The binding site on this DUF1617 family protein from Bacilli posed a mixed chemical problem: a strand edge offered backbone hydrogen bonds, while the adjoining helices interspersed aromatic and aliphatic side chains with charged ones. A 79-residue minibinder was varied against this surface, with a script choosing each change. Every structure and binding outcome described here was computed, and none was measured.

Target sequence: MLKIKNEDLVDMINFLKEFELPPKISRIRTKLCKLIQVKVDELYHDEVELLGRYGKKDEDGNLVQHDGNFSLIPETAMEYHKEKADLLNEDTFINTTELQDKLLFLIAGFEESTVALAGKEAEMLDLLLEQLETEVG

Starting binder sequence: GVKLRVEQLLGGTNKYTAIATSENVTVLIEIDKNTATLYIISKDGEVEEYTFEADSSNAIFEESMDIIYYYKDILEALQ

The two are predicted to dock like this:
């Protein structure tokens, strides 16, 4: 399994989607993105569950939001932050059994790339390669 | 009176906005990880900006909430 912190899931899937790879390697990357997307969706549902306890609600009991930004009850916003921070610091595990035979090709695709990376993209690649190498090793 | 909001962007982010709004002044704090930026915005277009940081996201959030409530009280007293 790949071990990825919840706080890295969105940056990781965005990195993977945008990284240039040859067609055969790109198909492997696309399958990995689908597995990660399941966990991104689970994280989103967990965040909404927290908002059910800490979010400001209108007269109909619906969460108050503006352009995707949810309002918090100010008096308990610190408690929300602490629980959100704990959630984001948790590890999630990506089951790669269906890709196991292909992970070495994916690693090779990244290592053979001539794309220069910096910042968040370089950070995400380092995290991903460490997990992939551990999984195949 | 003075209206207070705290907002969170969904999607695995650690970013918040705390806002205290009076008739003539808006005080806004943007919180991003261990850094926050305080804006004091007058109705007539004057903007003051102050950036600060802390050792942890919990510390910056706590300091930001202390600051926004402090300004809420000041703005209410000026009504």
């Amino acid at each position: 399994m790949l071990k990825i912190k919840n706080e890295d899931l969105v940056d990781m899937i965005n990195f993977l989607k945008e990284f240039e790879l040859p067609p055969k390697i790109s198909r492997i990357r696309t399958k990995l993105c689908k597995l990660i997307q399941v966990k991104v969706d689970e994280l989103y549902h967990d965040e909404v569950e927290l908002l059910g306890r800490y979010g400001k609600k209108d007269e109909d009991g619906n969460l108050v939001q503006h352009d995707g930004n949810f309002s918090l009850i100010p008096e308990t916003a610190m408690e929300y932050h602490k629980e959100k921070a704990d959630l984001l610091n948790e590890d999630t595990f990506i089951n790669t059994t269906e890709l196991q035979d292909k992970l070495l090709f994916l690693i090779a695709g990244f290592e053979e790339s001539t794309v220069a990376l910096a910042g968040k993209e370089a950070e995400m690649l380092d995290l991903l390669l460490e997990q992939l190498e551990t999984e195949v090793g | 009176g003075v209206k207070l909001r705290v907002e969170q962007l969904l999607g695995g982010t650690n970013k918040y906005t705390a806002i205290a709004t009076s008739e003539n002044v808006t005080v806004l704090i943007e919180i991003d990880k261990n850094t926050a930026t305080l804006y004091i915005i007058s109705k007539d277009g004057e903007v003051e900006e102050y950036t600060f940081e802390a050792d942890s996201s919990n510390a910056i959030f706590e300091e930001s909430m202390d600051i926004i409530y402090y300004y809420k009280d000041i703005l209410e007293a000026l009504q």

Each mutant was made from, and compared with, the working design, meaning the best one found up to that point.

## Val6→Ala

Val6→Ala left the binder's predicted hold far looser and was discarded. This first-strand residue kept its backbone hydrogen bond and packing with target Leu72 but no longer reached target Pro74. Valine's greater bulk or its preference for strands may have mattered.

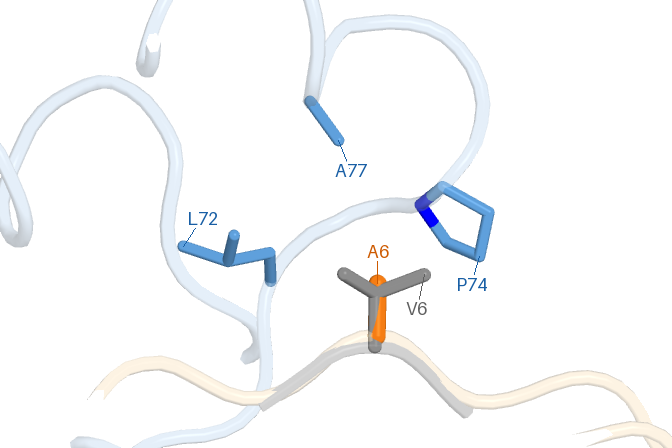
Val6→Ala, with the old side chain in gray, the new one in orange, and target Leu72, Pro74 and Ala77 in blue. The close-ups each come from a single predicted structure, whose polar contacts are dashed; the text counts only contacts that most of the models share.

## Val6→Tyr + Glu7→Trp

For Val6→Tyr + Glu7→Trp, predicted binding strength shrank sharply, and the pair was dropped. The original residues had lain against target Leu72, Pro74 and Asn69, whereas the mutant could not be placed reliably. Large rings may have disrupted strand pairing, but neither change was tested alone.

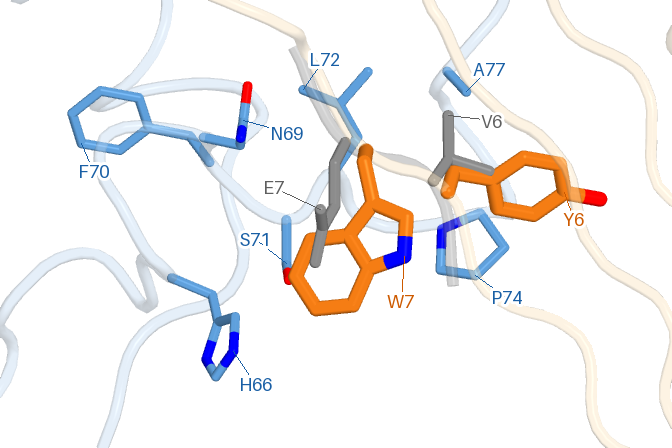
Val6→Tyr + Glu7→Trp beside target Asn69, Leu72 and Pro74.

## Glu7→Lys + Ser57→Asp

Computed against the working design, Glu7→Lys + Ser57→Asp was negative for binding and was not kept. Lysine still rested on target Asn69, and aspartate, in the binder's first helix, retained the backbone hydrogen bond to target His81. Both changes altered charge, but the contacts did not explain the decline.

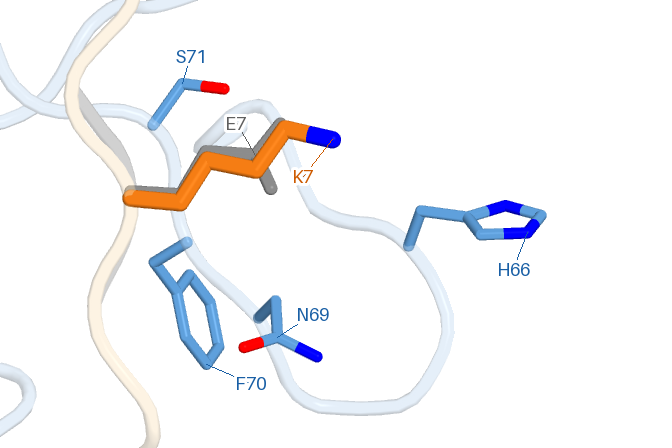
Glu7→Lys near target His66, Asn69 and Ser71.

## Glu7→Asp + Leu9→Ala

Glu7→Asp + Leu9→Ala tightened the modelled hold and became the working design. Both strand positions had leaned on target Asn69; now Asp7 hydrogen-bonded to target Ser71, and the Ala9 backbone to target Lys84. Binder Arg5 also gained packing on target His66, and binder Leu10 on target Glu47. Shorter side chains may have let the strand settle better, although their contributions could not be separated.

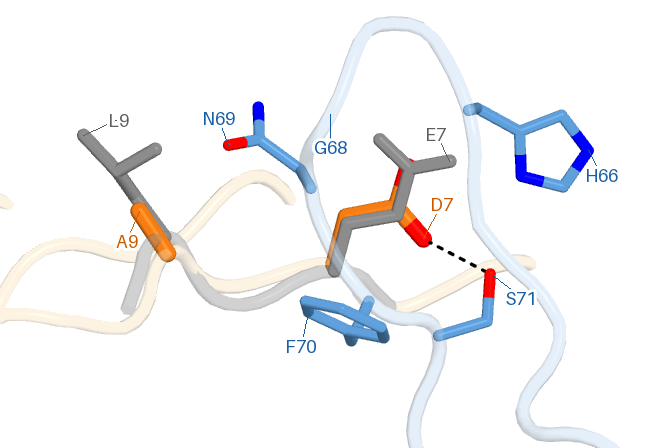
Glu7→Asp + Leu9→Ala along target Asn69, Phe70 and Ser71.

## Gly11→Asn

With Gly11→Asn, predicted binding strength persisted at about the same level, so glycine stayed. This loop position exchanged a backbone hydrogen bond to target Glu47 for glancing contact with target Val10 and Glu47. Binder Leu10 reached target Val48 while binder Val6 left target Pro74, shifts that may have balanced out.

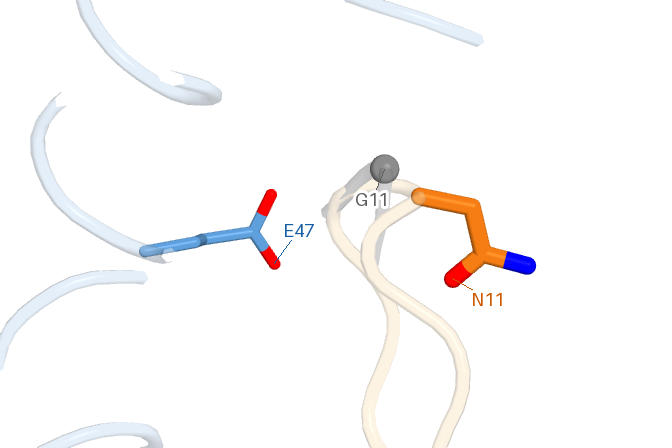
Gly11→Asn beside target Glu47.

## Leu4→Gln + Phe61→Val

The computed effect of Leu4→Gln + Phe61→Val was strongly negative, and the mutant was rejected. Strand residue Leu4 had touched target Pro74, and helix residue Phe61 had covered target Ala77, Met78 and His81; afterward, no dependable binding arrangement emerged. Lost hydrophobic surface at either position could have been responsible.

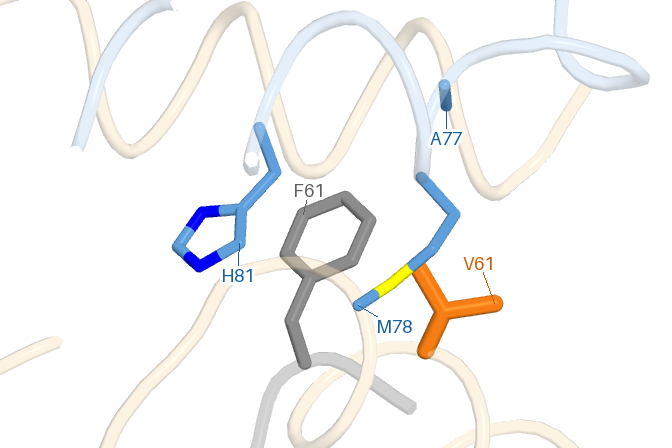
Phe61→Val, with the mutant laid onto the earlier design's pose, near target Ala77, Met78 and His81.

## Leu10→Ala

Leu10→Ala loosened the predicted hold, so leucine was retained. From its loop, leucine had nestled among target Tyr44, Glu47, Leu51 and Phe70. Alanine made only a backbone hydrogen bond to target Asn69, and binder Ala9 and Gly11 lost their bonds to target Lys84 and Glu47, respectively. The larger side chain probably anchored the surrounding backbone.

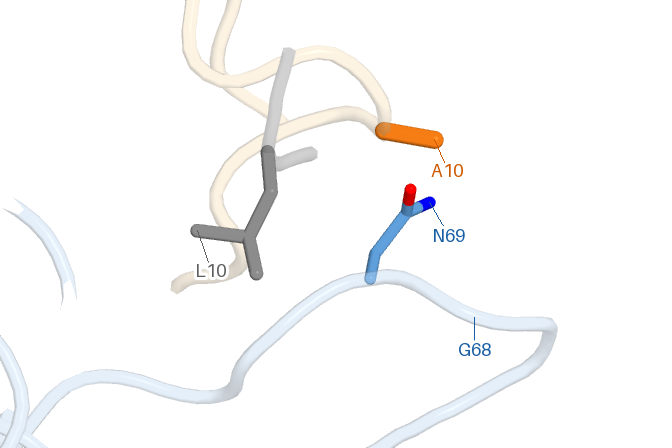
Leu10→Ala, with the old binder laid onto the new pose, near target Gly68 and Asn69.

## Ser57→Leu

For Ser57→Leu, modelled binding strength fell steeply, and serine stayed. The backbone hydrogen bond to target His81 survived, but binder Val6 lost contact with target Pro74, as did binder Asn58 with target Met78. These small shifts hardly explained so large an effect; a branched hydrophobic group may have been ill suited to this helix position.

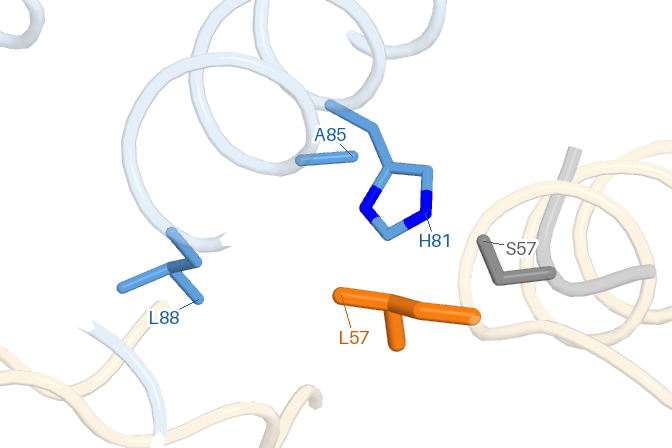
Ser57→Leu facing target His81, Ala85 and Leu88.

## Arg5→His + Phe61→Trp

Arg5→His + Phe61→Trp was computed to be strongly negative for binding and was set aside. On the strand, histidine still touched target His66 but lacked arginine's hydrogen bond to it. Tryptophan covered the same target residues as phenylalanine, while binder Asn58 left target Met78 and binder Lys33 approached the like-charged target Lys120. Either the missing bond or the larger ring could have contributed.

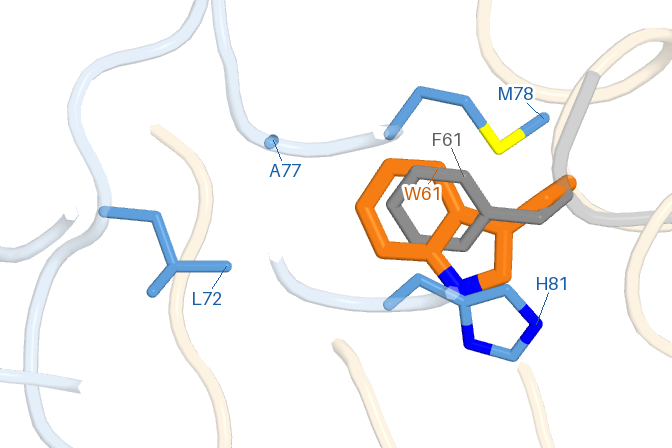
Phe61→Trp against target Ala77, Met78 and His81.

## Glu62→Ala

Glu62→Ala left the predicted hold much as it was and was not adopted. Alanine met target Met78 as glutamate had, and binder Asn58 added a backbone hydrogen bond to target His81. The carboxylate at this helix position appeared dispensable.

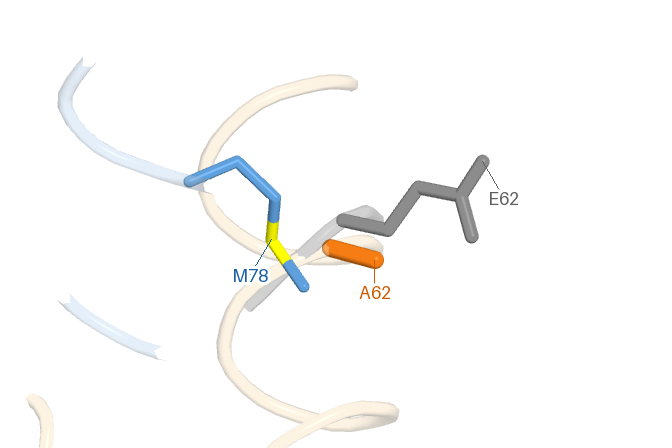
Glu62→Ala beside target Met78.

## Asn58→Leu

For Asn58→Leu, expected binding strength shrank, and asparagine was kept. This helix residue had contacted target Met78 and hydrogen-bonded to target His81; leucine instead lay against target His81 and Lys82. Nonpolar packing apparently could not replace the hydrogen bond.

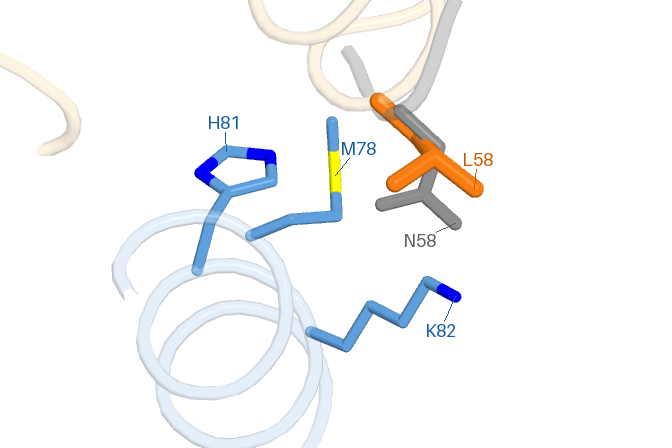
Asn58→Leu among target Met78, His81 and Lys82.

## Gln8→Val

Computed against the working design, Gln8→Val was positive for binding and was carried forward. Valine gave up glutamine's hydrogen bonds to target Tyr80 and Lys84 but preserved backbone pairing with target Phe70 and packing on target Leu72 and Tyr80. Binder Asp7 gained contact with target Phe70, while binder Val6 stopped packing on target Leu72. A β-branched, nonpolar residue plausibly suited both the strand and its hydrophobic neighbors.

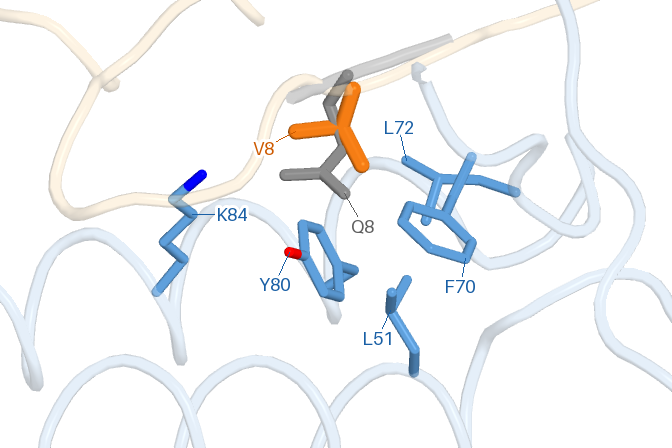
Gln8→Val among target Phe70, Leu72, Tyr80 and Lys84.

## Ser57→Glu

Ser57→Glu left the modelled hold essentially unchanged, and serine remained. Glutamate lost the backbone hydrogen bond to target His81 and sat near the like-charged target Glu7. Possibly in compensation, binder Tyr69 bonded to the backbone of target Pro74, and binder Asp7 packed against target Ser71. The position seemed to tolerate a polar replacement better than leucine.

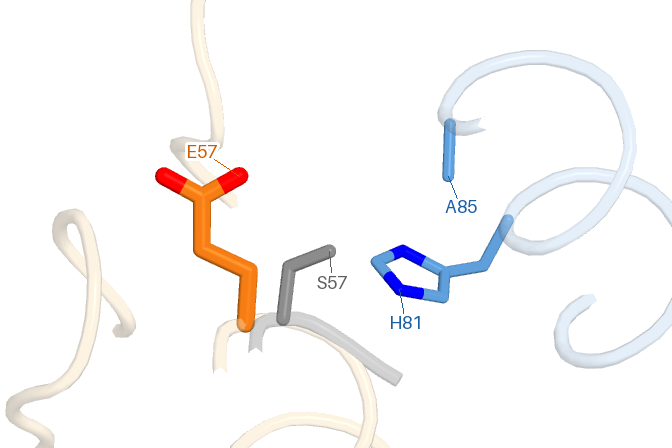
Ser57→Glu near target His81 and Ala85.

## Asn14→Leu

With Asn14→Leu, predicted binding strength grew, and the change joined the working design. Asparagine had only grazed target His81 and Leu88 from its loop, whereas leucine settled against target His81, Lys84, Ala85 and Leu88. It probably buried an underused patch of the helix, where even lysine offers a nonpolar stalk.

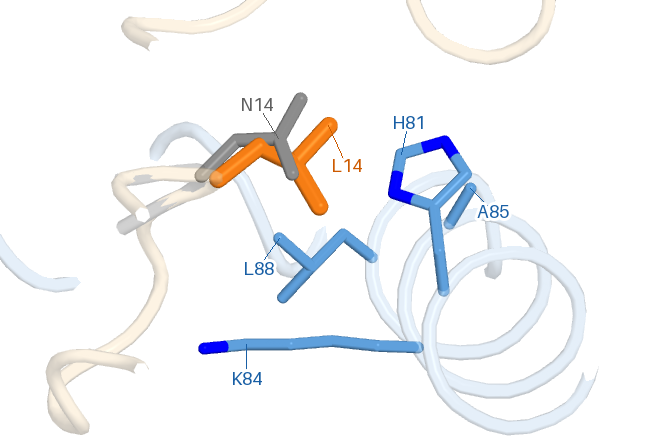
Asn14→Leu against target His81, Lys84, Ala85 and Leu88.

## Gly12→Tyr + Glu62→Tyr

The computed outcome of Gly12→Tyr + Glu62→Tyr was negative, and neither change was kept. In the loop, Tyr12 retained the backbone hydrogen bond to target Glu47, spread over target Val10, Val40, Leu43, Tyr44 and Glu47, and bonded to the backbone of that same Val40. Binder Tyr62 stayed on target Met78 and added a hydrogen bond to target Lys82, while binder Asp7 left target Phe70. The richer contacts did not explain the decline; losing glycine's flexibility was one possibility.

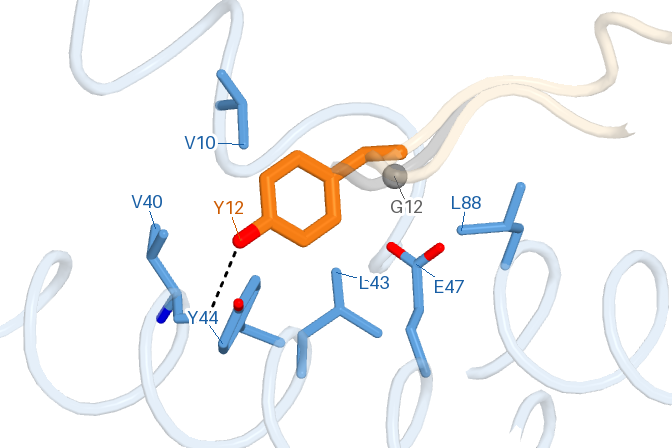
Gly12→Tyr near target Val10, Val40, Leu43, Tyr44 and Glu47.

## Asn58→Ser

Asn58→Ser left the predicted hold about as it was and was not taken up. Serine lost the contact with target Met78 but kept both backbone and side-chain hydrogen bonds to target His81. Together with the leucine mutant, this suggested that bonding to the histidine was the position's main role.

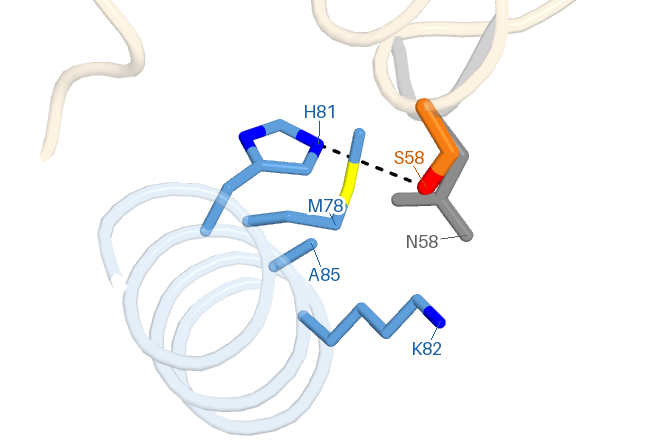
Asn58→Ser near target Met78 and His81.

## Leu4→Ile

For Leu4→Ile, computed binding strength held roughly steady, so leucine stayed. In the working design, this strand residue only brushed target Lys56 and Pro74. Isoleucine sat more fully against the proline, with no evident benefit.

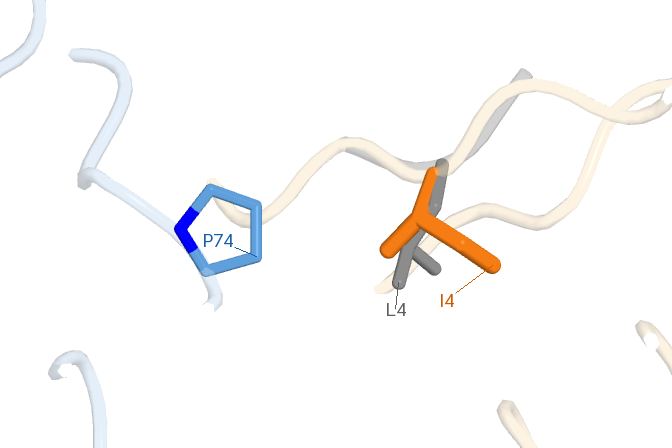
Leu4→Ile beside target Pro74.

## The final design and the target's preferences

The best design overall carried Glu7→Asp + Gln8→Val + Leu9→Ala + Asn14→Leu. It was predicted to bind far better than the starting binder, and its interface was modelled with confidence.

Final binder sequence: GVKLRVDVALGGTLKYTAIATSENVTVLIEIDKNTATLYIISKDGEVEEYTFEADSSNAIFEESMDIIYYYKDILEALQ

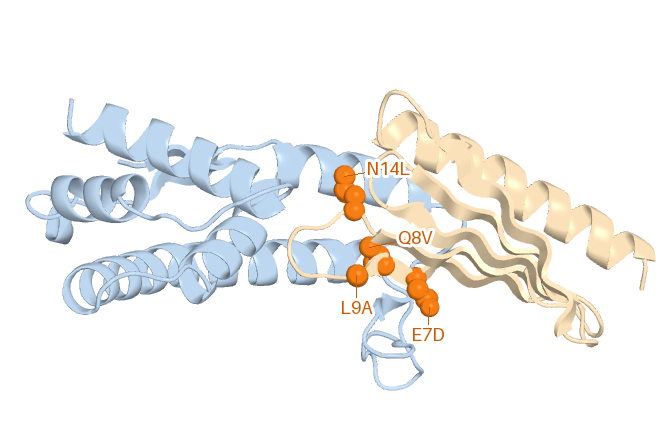
The final complex, with the target in pale blue, the binder in pale orange, and side chains that differ from the start as orange spheres.

The predictions favored a binder strand paired through positions 6 and 8 with target Leu72 and Phe70. Compact side chains suited it: valine at 6 and 8, and aspartate at 7 together with alanine at 9. In the following loop, they favored leucines at 10 and 14, one reaching target Tyr44, Leu51 and Phe70, the other the target helix from His81 to Leu88, with glycines at 11 and 12 sufficient for backbone bonds to target Glu47. On the binder helix, they favored a polar residue at 57, asparagine or serine at 58 to bond with target His81, and probably phenylalanine at 61, which was changed only alongside other positions.

The predictions argued against alanine at binder positions 6 or 10 and leucine at 57 or 58. Every mutant that introduced tyrosine or tryptophan also fared worse, although each carried two changes, and additional contacts alone did not ensure stronger predicted binding.